Editing a minibinder against a RelE/ParE family toxin

The target is a type II toxin-antitoxin system RelE/ParE family toxin from Methanomicrobiaceae.

Target sequence: MTYSLLATKRFRKELSLLDDATKKRVKEALAGLIEDPFTSRPNVDIKQLKNMTPKKYRLRVGDYRIFFYIGNNEIKLLKIADRKTAYKR

Starting binder sequence: NGEEKAKKLLKIIENGPLPNSVLEKIFFNLVELYIDDEAIEELGDKIEKILEEGKKKYGISEKEKEEKLKIFKKAVEKKNEKEEEEALNQ

A model of the two together, with the target as the first chain:
């Protein structure tokens, strides 16, 4: 079962700001995510966030969190948060 | 900064009780400070604990606690709707 990825403009910009090694790790994790966005497993660390409507999910890649929604055969990538910067500047 | 602002708003909530209309504004301003939605999940747990403690501290009822939790959840929904709308407009 394979999902298509839809990246928001915000997500694409945030991804572009990461160093090359981190970008590679994120892209590898996303490749795993599209195979099954529901089951958390080694190297595809998925969590469904509590009390979010619509349901929102988080993929963890090192110090980064990728937030996404799951729709009809698609994964909508919204944004990336750094573990160290939980708040707006 | 955002963290300092969040701490100040949390202290205001802890010192309550606040009228629902005031709390609605404070919850929205508070959740808007967050980038990390997992941190908002943790904030929700903290808000529930503060309101539960308010039963003894201020004499708020279980019904009042549940009303105020609904206001918080609505603030999170509003933030998510705004974020999704902004993502579409790019």
């Amino acid at each position: 079962m394979t999902y298509s990825l839809l990246a928001t403009k915000r997500f694409r910009k945030e991804l572009s700001l990461l160093d090359d090694a981190t970008k590679k790790r994120v892209k590898e994790a996303l490749a795993g995510l599209i195979e099954d966005p529901f089951t958390s497993r080694p190297n595809v660390d998925i969590k469904q966030l509590k009390n979010m409507t619509p349901k929102k999910y988080r993929l963890r890649v090192g110090d980064y969190r990728i937030f996404f929604y799951i729709g009809n055969n698609e994964i909508k990538l919204l944004k990336i948060a750094d573990r160290k910067t939980a708040y707006k500047r | 900064n955002g963290e300092e602002k969040a701490k100040k708003l949390l202290k205001i909530i802890e010192n309550g009780p606040l009228p629902n209309s005031v709390l609605e504004k404070i919850f929205f301003n508070l959740v808007e400070l967050y980038i990390d939605d997992e941190a908002i999940e943790e904030l929700g747990d903290k808000i529930e604990k503060i309101l539960e403690e308010g039963k003894k501290k201020y004499g708020i009822s279980e019904k009042e606690k549940e009303e105020k939790l609904k206001i918080f959840k609505k603030a999170v929904e509003k933030k998510n709707e705004k974020e999704e709308e902004e993502a579409l407009n790019q």

Every structure and every effect on binding described here comes from computation, not experiment.

1. Would you expect N80Y to help this binder engage the target? No, it is predicted to hinder engagement greatly. The binder's N80, in helix 4, hydrogen bonds to the target's K56. With tyrosine there, no reliable complex emerges, perhaps because the ring is too bulky for the site. The starting binder remains the best design so far.

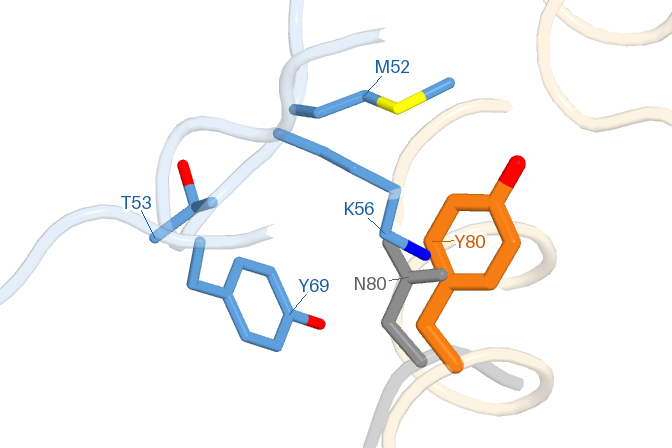
N80Y beside target M52, T53, K56 and Y69, with the old side chain gray, the new one orange and the target's residues blue. Only one of the repeated predictions is pictured each time, with dashes for its possible hydrogen bonds; the discussion ignores those that don't recur across predictions.

2. Is Y34D deleterious to binding of the target? Yes, it is predicted to be deleterious. The binder's loop residue Y34 rests against target Y87. Aspartate instead touches target K88 and R89 and forms a backbone hydrogen bond with K88, while binder E32 and L33 lose their bonds to that lysine. The new contacts apparently fail to repay these losses, and the edit is dropped.

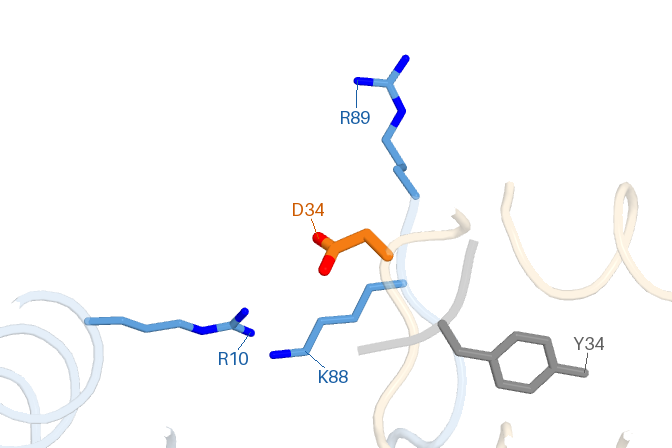
Y34D near target R10, K88 and R89, with the old binder laid onto the new pose.

3. Does the E38L variant bind the target more tightly than the best design so far? No; predicted binding is far weaker. The binder's E38, in helix 3, forms salt bridges with target K47 and R58 and lies against L49. Leucine cannot pair with those positive charges, which may be why the candidate has no dependable pose. E38 stays.

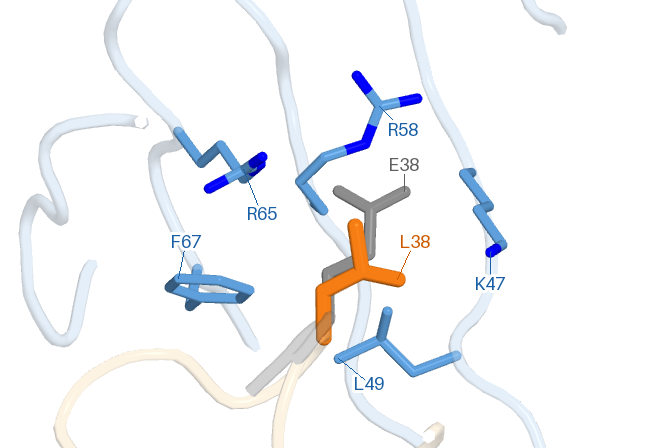
E38L among target K47, L49, R58, R65 and F67.

4. Would you expect I35L to help the binder engage the target? No, modelled engagement seems unaffected. At this binder loop position, leucine keeps isoleucine's backbone hydrogen bonds to target K79 and A86 and its contact with A81, but gives up packing against Y87 and K88. The backbone bonds may matter more than the side chain's branching. The edit is not kept.

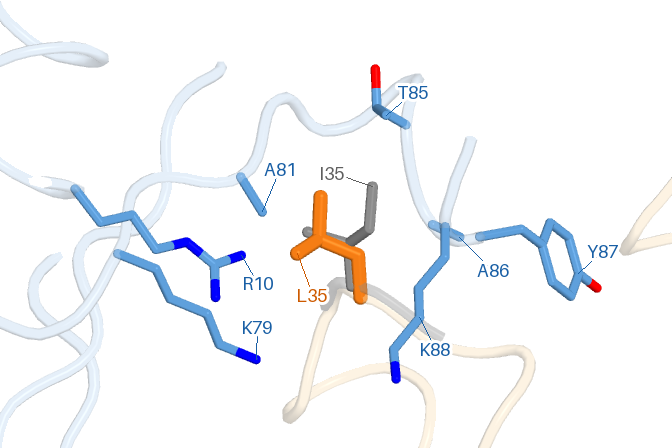
I35L with target K79, A81, A86, Y87 and K88.

5. Is G2M deleterious to binding? No; it is predicted to be advantageous. The binder's G2, in helix 1, only grazes target Y87 and K88. Methionine settles against Y87, and binder Y34 gains a contact with target A86. A flexible, nonpolar side chain probably covers the aromatic ring as glycine cannot. This candidate becomes the best design so far.

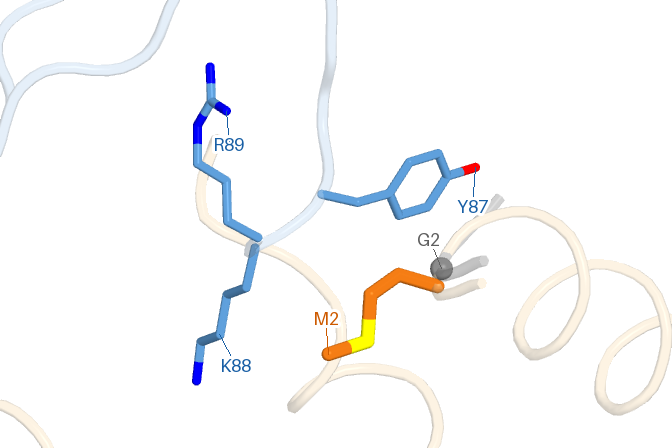
G2M beside target Y87, K88 and R89.

6. Does the E38A variant bind more tightly than the best design so far? No; computed binding is much weaker. In the G2M design, binder E38 pairs with target K47, R58 and R65 and touches L49. Alanine loses the salt bridges and merely brushes L49, R65 and F67. Since a small neutral residue fares badly, as leucine does, the missing charge is the likely cause. The edit is discarded.

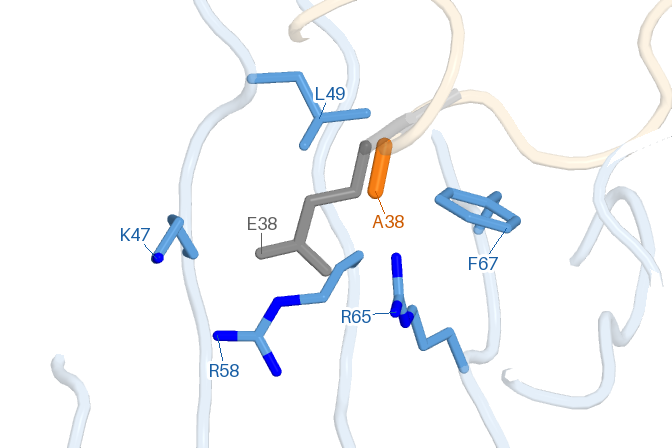
E38A among target K47, L49, R58, R65 and F67.

7. Would you expect E38K to help the binder engage the target? No, it should hinder engagement severely, according to the prediction. Lysine puts a positive charge where the binder's glutamate meets target K47, R58 and R65, and no convincing complex forms. Repulsion plausibly adds to the loss of the salt bridges, so E38 is retained.

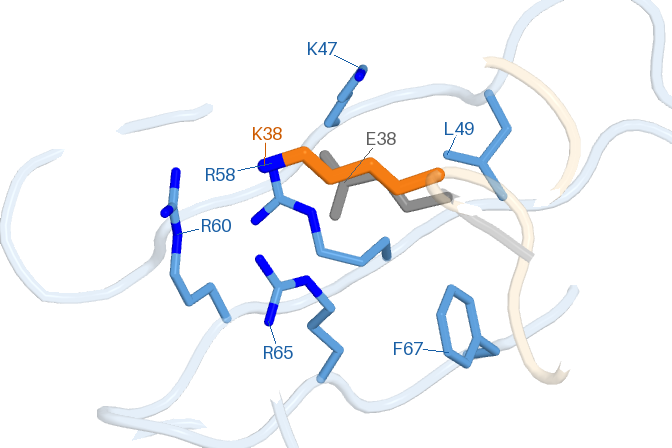
E38K laid onto the earlier design's pose, near target K47, R58, R60 and R65.

8. Is I40F deleterious to binding? Yes, the predicted harm is large. The binder's I40, in helix 3, nestles against target M52, whereas phenylalanine hardly reaches it. Binder V76 also loses M52, and binder N80 loses its hydrogen bond to target K56. The rigid ring seems to disturb a close fit that new contacts elsewhere do not replace. I40 stays.

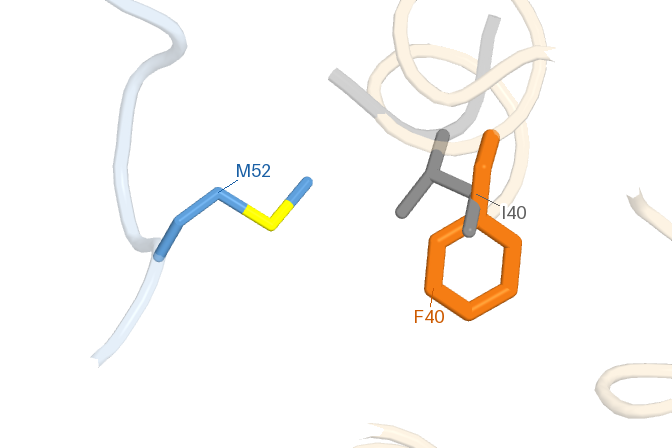
I40F next to target M52.

9. Does the N80D variant bind more tightly than the best design so far? No; binding is expected to be far weaker. Aspartate is about the size of the binder's asparagine and might seem a good partner for target K56, yet the model finds no trustworthy pose. Bulk cannot explain this, which suggests that the neutral amide itself matters. The edit is set aside.

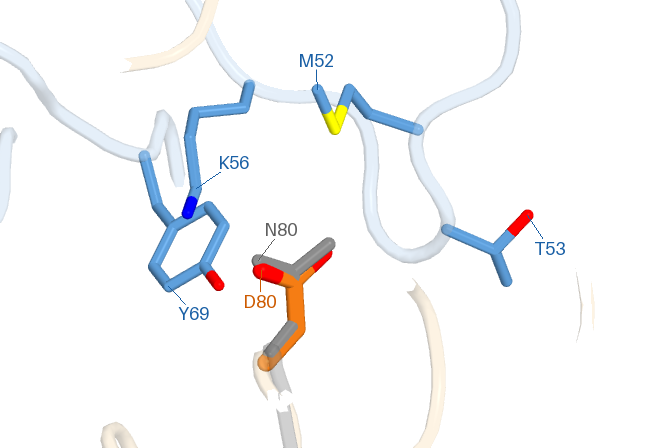
N80D laid onto the earlier design's pose, near target M52, T53, K56 and Y69.

10. Would you expect N80E to help the binder engage the target? No, it is predicted to hinder engagement strongly. Glutamate offers a longer reach toward target K56, asparagine's hydrogen-bond partner, but again the complex cannot be placed with confidence. Binder D37 and E83 already pair with that lysine, so another acid may be unwelcome. N80 remains.

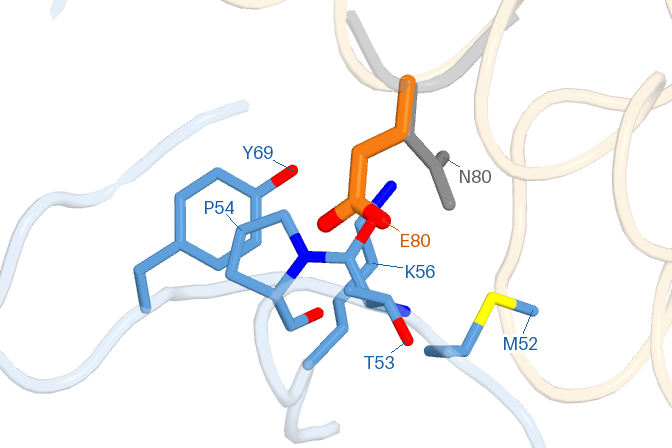
N80E laid onto the earlier design's pose, near target M52, T53, P54, K56 and Y69.

11. Is I35Y deleterious to binding? No; the model finds it advantageous. Tyrosine preserves the binder loop's backbone bonds to target K79 and A86 and its contact with K88. It lets go of target Y87 but adds packing against K79 and A81 and a hydrogen bond to E14. That polar reach, which isoleucine and leucine lack, may explain the gain. G2M/I35Y is now the best design so far.

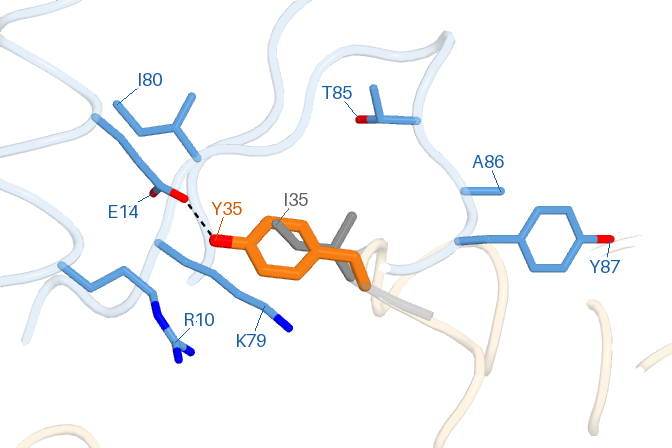
I35Y with target R10, E14, K79, A86 and Y87.

12. Does the E32Y variant bind more tightly than the best design so far? No, predicted binding is essentially unchanged. The binder's E32, in helix 2, holds target K88 through a salt bridge and a backbone hydrogen bond, and tyrosine keeps only the latter. Either the salt bridge matters little or other shifts offset it, such as a new backbone bond from binder A87 to target K9. The edit is not adopted.

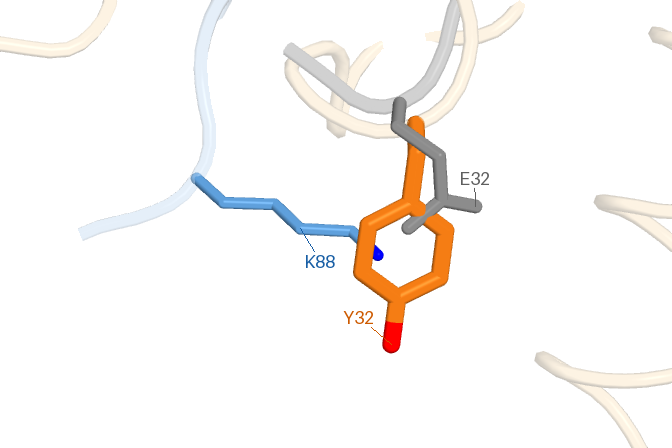
E32Y beside target K88.

13. Would you expect D37H to help the binder engage the target? No, modelled engagement suffers greatly. The binder's D37, in helix 3, bridges target K56 and K79 and sits against F67. Histidine is larger and lacks the negative charge, and either difference could explain why no credible pose is found. D37 stays.

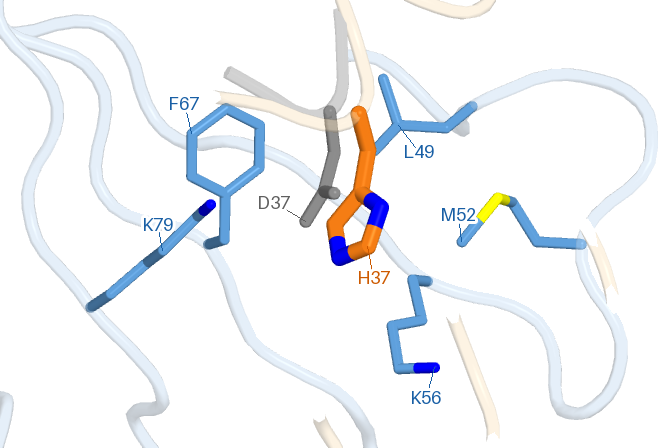
D37H among target L49, M52, K56, F67 and K79.

14. Is K73Y deleterious to binding? No; it is computed to be advantageous. The binder's K73, in helix 4, leans on target N51, and tyrosine adds a hydrogen bond to that contact. Elsewhere, binder E38 gains a salt bridge with target R60, while binder E83 loses one with R10. The new hydrogen bond probably helps, as may removing a positive charge near a basic surface. G2M/I35Y/K73Y becomes the best design so far.

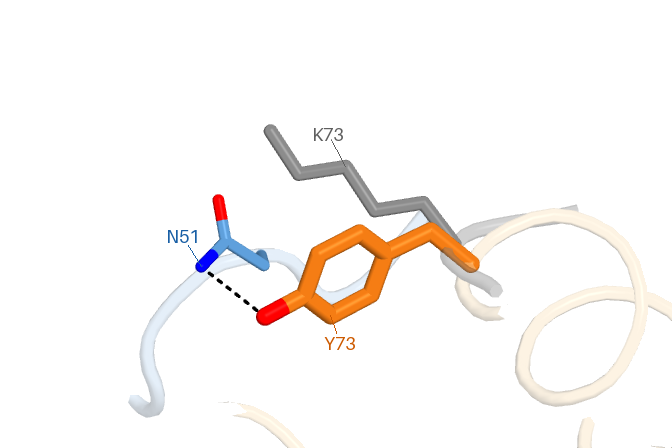
K73Y next to target N51.

15. Does the E41D variant bind more tightly than the best design so far? No; predicted binding is weaker. At this position in the binder's helix 3, aspartate keeps glutamate's contacts with target L49 and K50, including the hydrogen bond to K50's backbone, but loses the salt bridge to K47. Being one carbon shorter, it probably cannot reach. Binder A87 also loses its hold on target R10. E41 is retained.

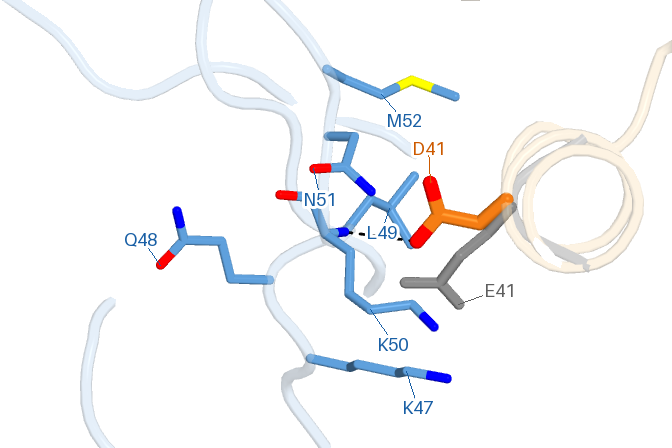
E41D with target K47, L49, K50 and M52.

16. Would you expect N80R to help the binder engage the target? No, the predicted hindrance is large. Arginine lies against target M52 instead of hydrogen bonding to K56. Binder V76, E77 and E38 lose their contacts with target M52, T53 and R60, respectively. With aromatic, acidic and basic replacements all faring badly, the site seems to need a small, neutral, polar residue. The edit is rejected.

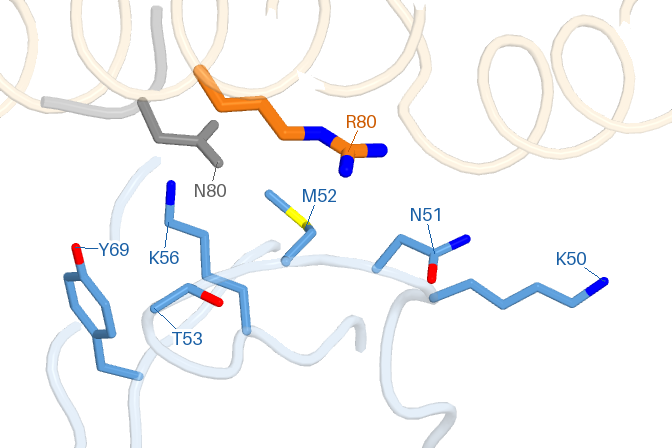
N80R near target M52, T53, K56 and Y69.

The best design overall carries G2M/I35Y/K73Y. Its modelled interface is confident, and it is predicted to bind far better than the starting binder.

Final binder sequence: NMEEKAKKLLKIIENGPLPNSVLEKIFFNLVELYYDDEAIEELGDKIEKILEEGKKKYGISEKEKEEKLKIFYKAVEKKNEKEEEEALNQ

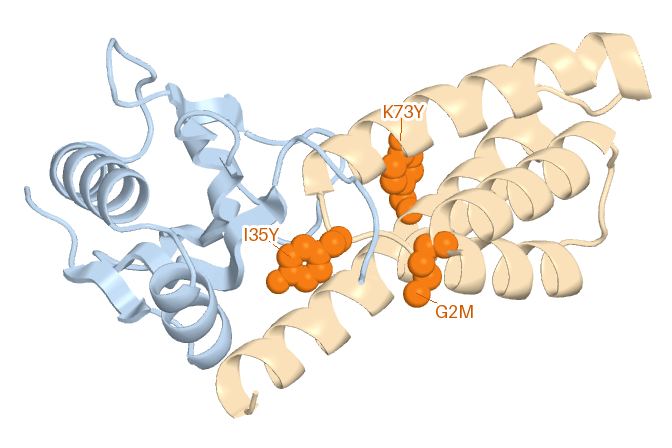
The whole final complex, with the target pale blue, the binder pale orange and the side chains that differ from the start as orange spheres.

The predictions favor an acidic helix 3 facing the target's lysines and arginines: binder D37 against target K56 and K79, E38 against K47, R58, R60 and R65, and E41, with glutamate's full length, against K47. Nearby, they favor isoleucine at binder position 40 against target M52 and asparagine at 80 bonded to target K56.

Around this core, the predictions favor methionine at binder position 2 and tyrosine at 34, both against target Y87, and tyrosines at 35 and 73 that hydrogen bond to target E14 and N51. Binder position 32 tolerates tyrosine in place of glutamate. The changes to avoid are removing the charge at binder positions 37 or 38, shortening 41, placing phenylalanine at 40 or aspartate at 34, and putting bulk or either charge at 80.